The starting design is a 120-residue nanobody whose three CDR loops sit against helices and neighbouring loops of a Rap1a immunity protein domain-containing protein from Phyllobacterium. All structures and outcomes here are computed predictions, unverified by measurement.

Target: MLSWLLPLARIMVSKDISRGGMGNEACLLVAAMVAASVLPARADGFYDGNKLLKLCRSKDFDERGVCTGYVVAAADAWASYRIVNGKPTCLRPSVTVGQVQDVVVKFLEDNPGNRDINASTIAIRALYLAFCKQD

Starting nanobody: QVQLQESGGGLVQAGGSLRLSCAASGSGTLINSMGWYRQAPGKEREFVAGINFAGITSYADSVKGRFTISRDNDTVYLQMNSLKPEDTAVYYCAAGRRLDIRRRSSVDYWGQGTQVTVSS

In silico complex, binder last:
């Protein structure tokens, strides 16, 4: 990738830019494209704990619905992950969706220094501590 | 900031055993996985074993059946049995904020390393 960009940058720089804004705009565009190519790729998932907590606290009914859906999906994925690894699923049949959500939200509120990692890991850690820690 | 302190390395004859320990310290940081990497001279650092907060373990194929990883709170242990000269390396404690440290890019914190030498 870098070797491909170098010939383009050389071509853009070799043009005469002393003739007003066109040369300056071409240089700025090349610099912007190079800067964009160094941006970090997404690594950790779609939501962090800050985003999830904001959704869970929202006055917008649709955003609270996203919170509930996220937490339920994380709990279900966690159960599958445990089964694949030979562990019991820890949620008693009487545990409700509301209870699962309350556990996750409380954990997010109590752990502000850890909100910057992916929300699914935070949710799973919260559920483990509340329902599985005897493992 | 998390600090990792290794201990338990040394010299052992082939067929022998060693137990490595790594204690993690640092307030407020959620460590979700811990384990061990190793680096032999002239080779890249490679994954050895990992364990997450839920007790789920993983091992490199080359050590499976011989090494056992375990955890007690913020301390991880590597029991190394049936040691071979090929196990000679610097062993690094590794810790991550993700569930899995099998990839080096998922390791957030490294120890300073402890030498393990297996003589014939």
């Amino acid at each position: 990738m870098l070797s491909w960009l170098l010939p383009l940058a050389r071509i853009m720089v070799s043009k005469d830019i002393s003739r007003g804004g066109m040369g300056n705009e071409a240089c700025l565009l090349v610099a912007a494209m190079v800067a964009a190519s160094v941006l970090p790729a997404r690594a950790d998932g779609f939501y962090d704990g800050n985003k999830l907590l904001k959704l869970c606290r929202s006055k917008d009914f649709d955003e609270r619905g996203v919170c509930t859906g996220y937490v339920v999906a994380a709990a279900d994925a966690w159960a599958s992950y445990r089964i694949v690894n030979g562990k019991p699923t820890c949620l008693r049949p009487s545990v409700t969706v509301g209870q699962v959500q309350d556990v996750v939200v409380k954990f997010l509120e109590d752990n502000p220094g850890n909100r910057d990692i992916n929300a699914s890991t935070i949710a799973i850690r919260a559920l483990y501590l509340a329902f599985c820690k005897q493992d | 900031q998390v600090q990792l302190q290794e201990s338990g390395g040394g010299l052992v004859q082939a067929g022998g055993s060693l137990r490595l320990s790594c204690a993690a310290s640092g307030s407020g940081t959620l460590i979700n996985s811990m384990g061990w990497y190793r680096q032999a001279p002239g080779k890249e650092r490679e994954f050895v074993a990992g364990i997450n907060f839920a007790g789920i373990t993983s091992y490199a194929d080359s050590v499976k059946g011989r090494f056992t990883i375990s955890r007690d709170n913020d301390t991880v242990y590597l029991q190394m049995n049936s040691l071979k000269p090929e196990d000679t390396a610097v062993y690094y404690c590794a810790a991550g904020r993700r569930l899995d440290i099998r990839r080096r890019s998922s390791v957030d914190y490294w120890g300073q390393g402890t030498q393990v030498t297996v003589s014939s």

Numbering is sequential along each chain, not by an antibody scheme. CDR1 hydrogen-bonds to the target's Asn114 and Arg125. CDR2 rests on a helical surface that includes the target's Trp78, Tyr81 and Tyr128. CDR3 forms salt bridges with the target's Asp44 and Asp116. Every mutation is in the nanobody, and each candidate is built on and compared with the current lead, initially this design.

The first candidate is Phe53→Trp in CDR2, where the phenyl ring packs against the target's Ile124, Arg125 and Tyr128. The predicted outcome is a large loss of binding. No reliable pose emerges, and the bulkier indole may not fit.

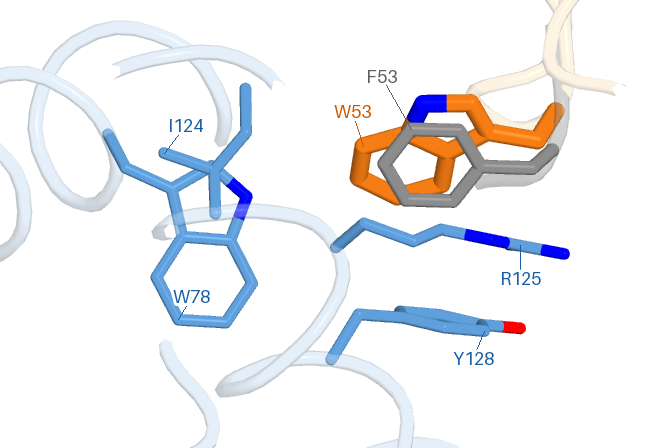
Phe53→Trp near the target's Trp78, Ile124, Arg125 and Tyr128, with the old side chain gray, the new one orange and target residues blue. Dashes in these pictures mark polar contacts in a single prediction; the text counts only contacts that most of the models share.

Next come Ile56→Leu in CDR2 and Arg98→Val in CDR3. The isoleucine lies against the target's Tyr81 and Asn85, and the arginine pairs with its Asp44. My read on the prediction is a probable loss of affinity. Leu56 keeps the same partners, Val98 finds no lasting contact, and the binder's Ala54 leaves the target's Trp78 and Tyr128. The missing salt bridge may matter, but the two effects cannot be separated.

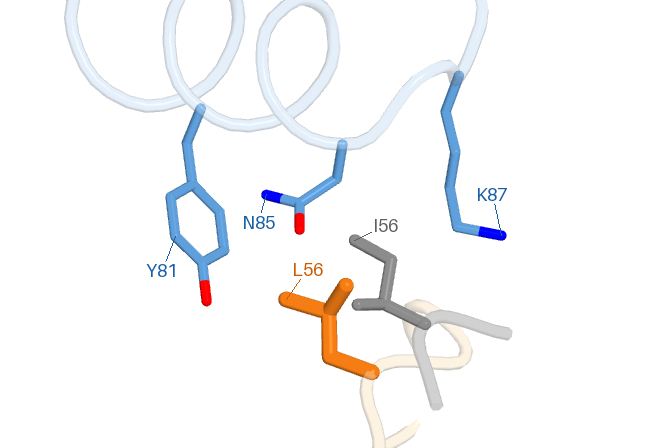
Ile56→Leu with the target's Tyr81, Asn85 and Lys87.

Thr29→Ile in CDR1 arrives with Leu99→Gly in CDR3. The threonine grazes the target's Asn114, and the leucine brushes its Thr121 and Ile124. Against the current lead, the pair is predicted to make a poorer binder. The pose is uncertain. Glycine could loosen the loop, though either mutation may be responsible.

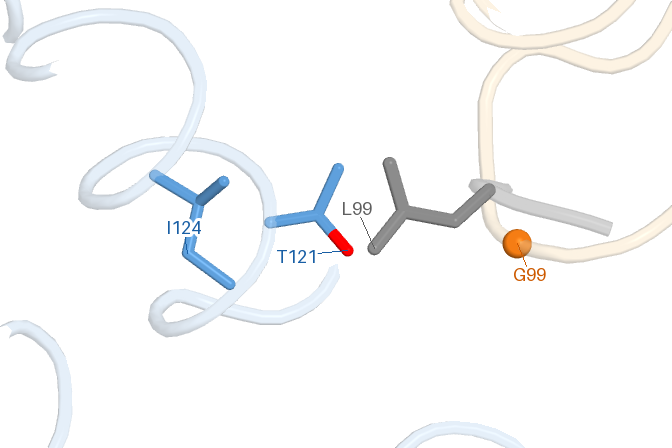
Leu99→Gly, laid onto the earlier pose, with the target's Thr121 and Ile124.

Asn52→Tyr replaces a CDR2 side chain that hydrogen-bonds to the target's Tyr81. If it is introduced, binding is expected to weaken. The model settles on no clear placement, perhaps because a long ring cannot reproduce the short amide's bond.

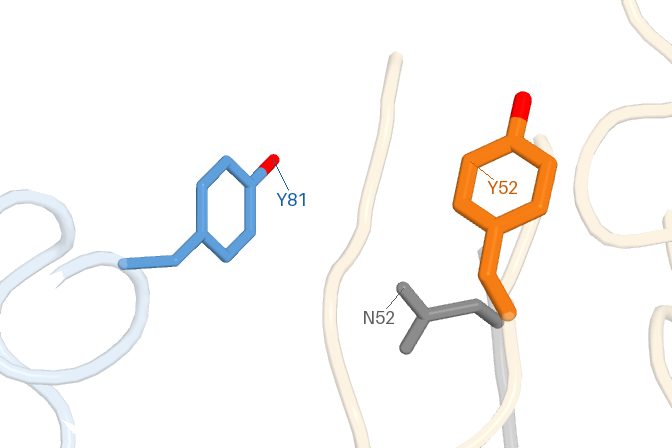
Asn52→Tyr with the target's Tyr81.

Phe53→Arg returns to the ring lying on the target's Ile124, Arg125 and Tyr128. In the model, it seems strongly unfavorable to binding. There is no dependable pose. Losing the ring and putting a positive charge beside the target's Arg125 could both hurt.

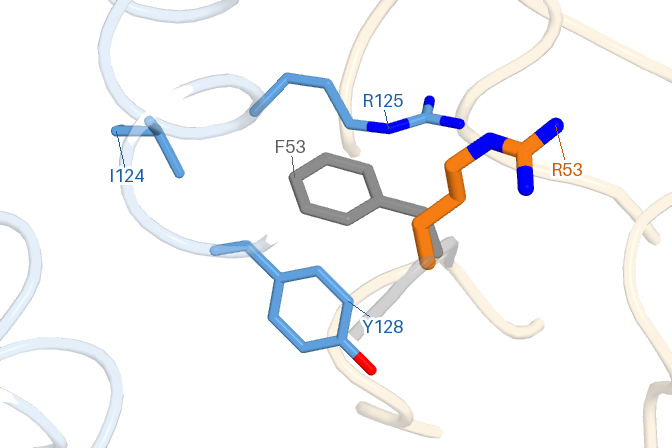
Phe53→Arg, laid onto the earlier pose, with the target's Ile124, Arg125 and Tyr128.

The next candidate combines Asn32→Tyr in CDR1 with Arg97→Lys in CDR3. The asparagine touches the target's Thr121 and hydrogen-bonds to Arg125, while the arginine pairs with the target's Asp116 and rests on Ile117. The computed outcome is a steep loss of binding, with no trustworthy pose. Tyrosine may crowd the site, or lysine may miss the guanidinium's bonding geometry.

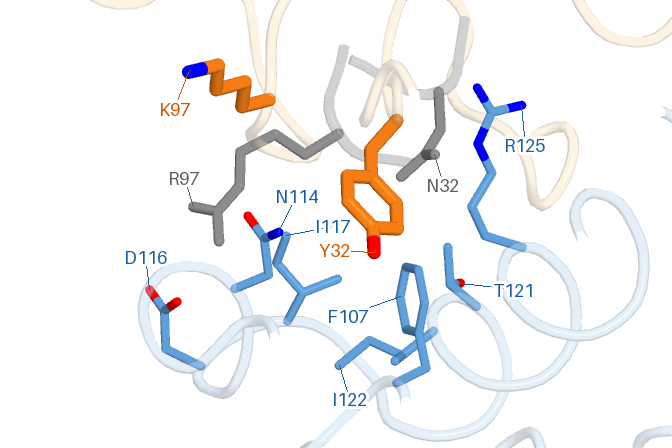
Asn32→Tyr and Arg97→Lys amid target residues including Asp116, Ile117, Thr121 and Arg125.

Leu30→Trp in CDR1 comes with Ser106→Asp in CDR3. The leucine packs on the target's Phe107 and Asn114 and bonds to the latter through its backbone. The serine has no stable partner. I read the prediction as a probable gain in affinity, and this becomes the current lead. Trp30 keeps those contacts and also reaches the target's Asn111, Ile117, Ile122 and Arg125, while Asp106 makes no lasting contact. Broader packing is a plausible cause, although this pair alone cannot assign credit.

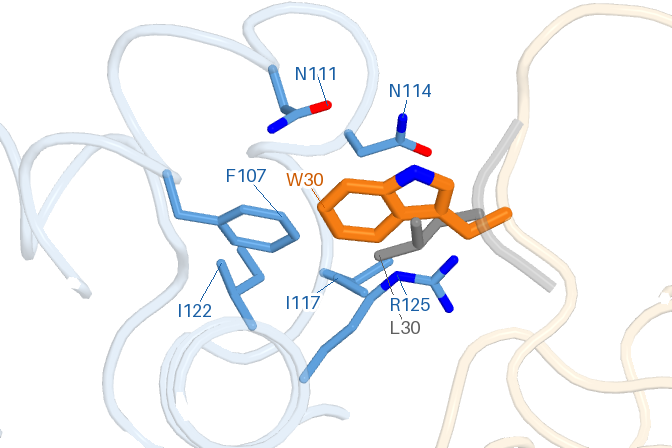
Leu30→Trp with the target's Phe107, Asn111, Asn114, Ile117, Ile122 and Arg125.

Leu99→Phe alters a residue that now packs against the target's Thr121 and Ile124. It is predicted to leave a much poorer binder than the current lead. The placement is unresolved, and a rigid ring may be too large here.

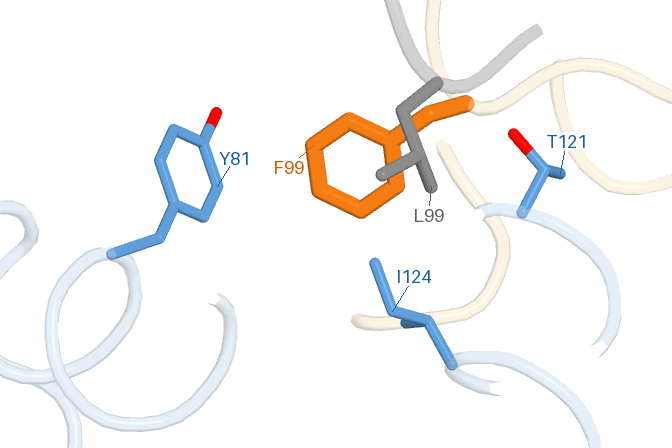
Leu99→Phe with the target's Tyr81, Thr121 and Ile124.

Thr29→Val swaps a hydroxyl for a methyl on a residue that only skims the target's Asn114. With it, binding is expected to improve, and the mutation is carried forward. Val29 lightly touches the target's Gly113 and Asn114, while the binder's Trp30 loses contact with the target's Ile117. These contacts do not explain the gain.

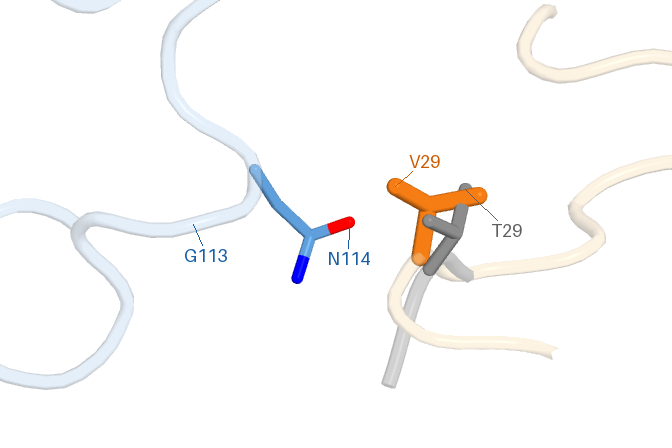
Thr29→Val with the target's Gly113 and Asn114.

Phe53→Ile puts a branched aliphatic group in place of the ring against the target's Ile124, Arg125 and Tyr128. It appears highly unfavorable to predicted binding. Ile53 holds the first two but misses Tyr128. The binder's Asn52, Ala54 and Ile56 also lose contacts with the target's Tyr81, Tyr128 and Asn85, respectively, suggesting that the phenyl ring seats the whole loop.

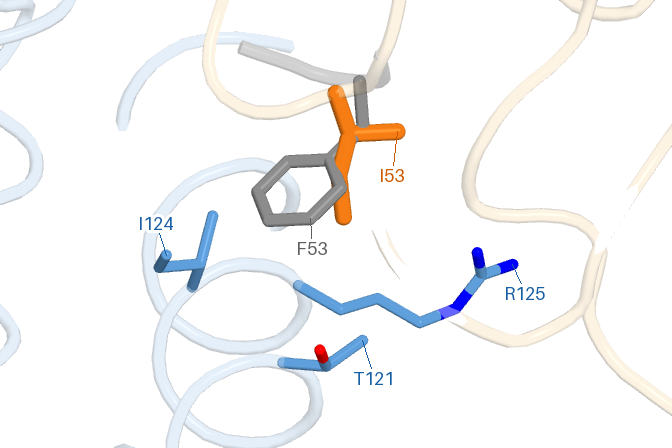
Phe53→Ile, with the old binder laid onto the new pose, beside the target's Thr121, Ile124 and Arg125.

Asn32→Asp and Arg98→Asp go in together. The asparagine meets the target's Thr121 and Arg125, and the arginine now lies against the target's Asp44 and hydrogen-bonds to Asn118. The modelled outcome is a large loss of binding. No convincing pose forms. Either short carboxylate might be poorly accommodated, and the pair does not reveal which.

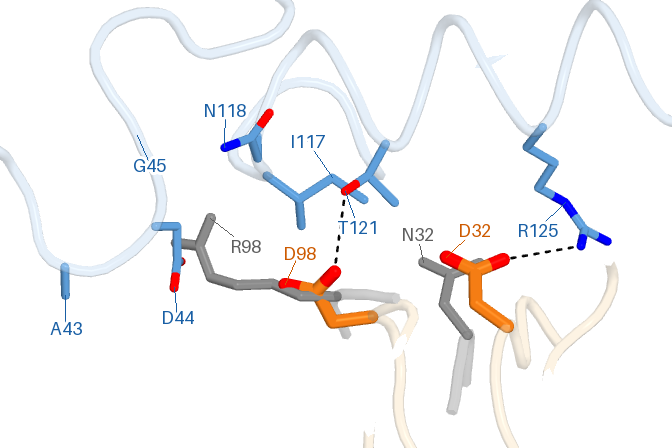
Arg98→Asp and Asn32→Asp amid target residues including Asp44, Asn118, Thr121 and Arg125.

Phe53→Tyr is paired with Thr57→Tyr, also in CDR2. The phenylalanine sits on the target's Ile124, Arg125 and Tyr128, and the threonine has no consistent contact. My read is a sharp drop in predicted affinity. Tyr53 loses the target's Ile124, and Tyr57 reaches its Lys87. The binder's Asn52 and Ala54 again let go of the target's Tyr81 and Tyr128. The hydroxyl at 53 may displace the loop, though Tyr57 could contribute.

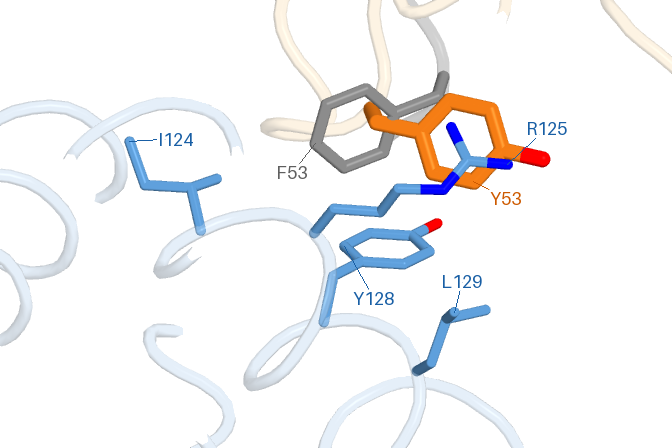
Phe53→Tyr with the target's Ile124, Arg125, Tyr128 and Leu129.

Arg98→Glu reverses the charge of the residue touching the target's Asp44 and Asn118. Against the current lead, it is predicted to make a better binder, and it is kept. Glu98 packs on the target's Arg42 and Asn118 and hydrogen-bonds to Thr121 and to both the side chain and backbone of Asn118. The binder's Trp30 regains the target's Ile117. Glutamate probably has the reach and acceptor atoms for this network, which valine lacks and the shorter aspartate may not match.

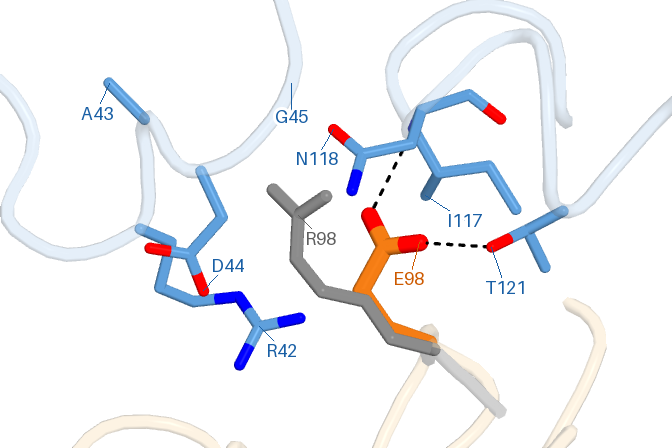
Arg98→Glu amid target residues including Arg42, Asp44, Asn118 and Thr121.

Trp30→Leu restores the original residue where the indole spans the target's Phe107, Asn111, Asn114, Ile117, Ile122 and Arg125. If it is introduced, binding is expected to weaken. Leu30 retains only the target's Phe107 and Asn114. The binder's Gly28 gains a backbone bond to that asparagine, while its Leu99 loses the target's Ile124. Since Asp106 stays, this isolates a benefit from tryptophan, probably its wider coverage.

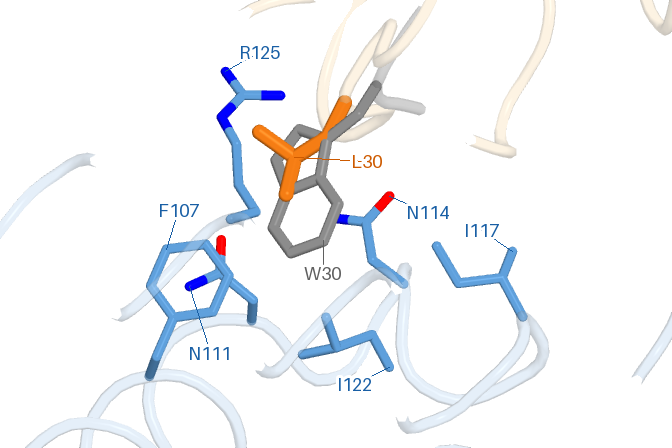
Trp30→Leu with the target's Phe107, Asn111, Asn114, Ile117, Ile122 and Arg125.

Thr57→Asn changes a residue just grazing the target's Asn85. It seems inconsequential for predicted binding and is not kept. Asn57 brushes the target's Asn85 and Lys87. Elsewhere, new backbone bonds from the binder's Gly28 and Gly55 may offset packing lost by its Trp30, Phe53 and Ala54.

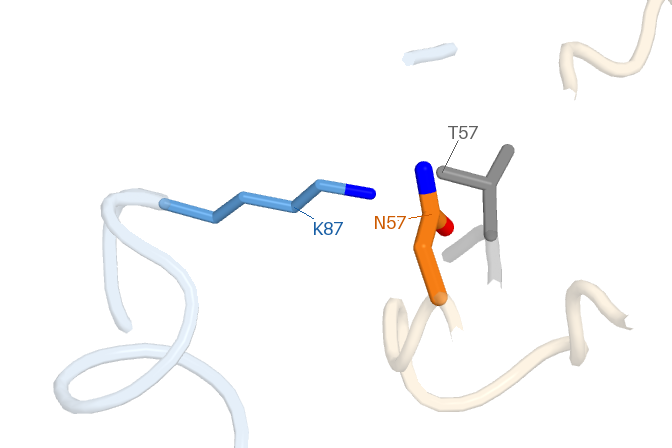
Thr57→Asn with the target's Lys87.

Ser105→Arg lengthens a CDR3 residue in faint contact with the target's Arg42. The predicted outcome is no real change in binding, so the current lead stands. Arg105 only skims the target's Ala43 and Asp44, apparently too loosely for its charge to help.

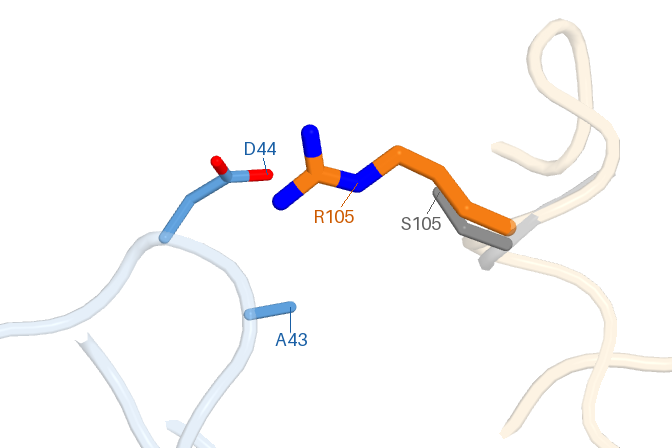
Ser105→Arg with the target's Ala43 and Asp44.

The best design carries Thr29→Val, Leu30→Trp, Arg98→Glu and Ser106→Asp. It has a confidently modelled interface and is predicted to bind far better than the start.

Final nanobody: QVQLQESGGGLVQAGGSLRLSCAASGSGVWINSMGWYRQAPGKEREFVAGINFAGITSYADSVKGRFTISRDNDTVYLQMNSLKPEDTAVYYCAAGRELDIRRRSDVDYWGQGTQVTVSS

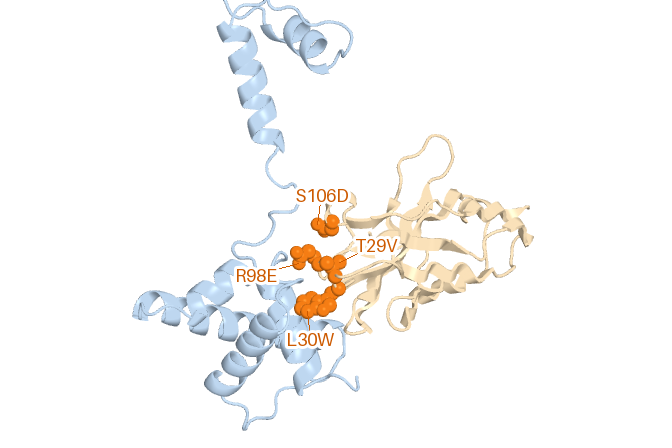
The whole final complex, with the target pale blue, the binder pale orange and side chains that differ from the start as orange spheres.

For this target, the predictions favor two differently sized aromatic anchors on the binder. Tryptophan at 30 covers the patch around the target's Phe107, Ile117 and Ile122. Phenylalanine at 53 fits against the target's Ile124, Arg125 and Tyr128, where tryptophan, arginine and isoleucine all fare much worse, as does tyrosine in a paired mutation. Compact hydrophobic residues complete the packing: Val29, Ala54, Ile56 and Leu99.

Among polar positions, the predictions favor glutamate at 98, facing the target's Asn118 and Thr121, and asparagine at 52, facing its Tyr81. The binder's Asn32 and Arg97 bond to the target's Arg125 and Asp116 and look worth keeping, though neither is mutated alone. In the final model, the binder's Arg103 pairs with the target's Asp44. Its Asp106 pairs with the target's Arg42 but lies near the like-charged Asp44, so its own value is unsettled. Positions 57 and 105 each tolerate a polar swap without predicted gain. The changes to avoid are bulky rings at 52 or 99 and any of the tested replacements for Phe53.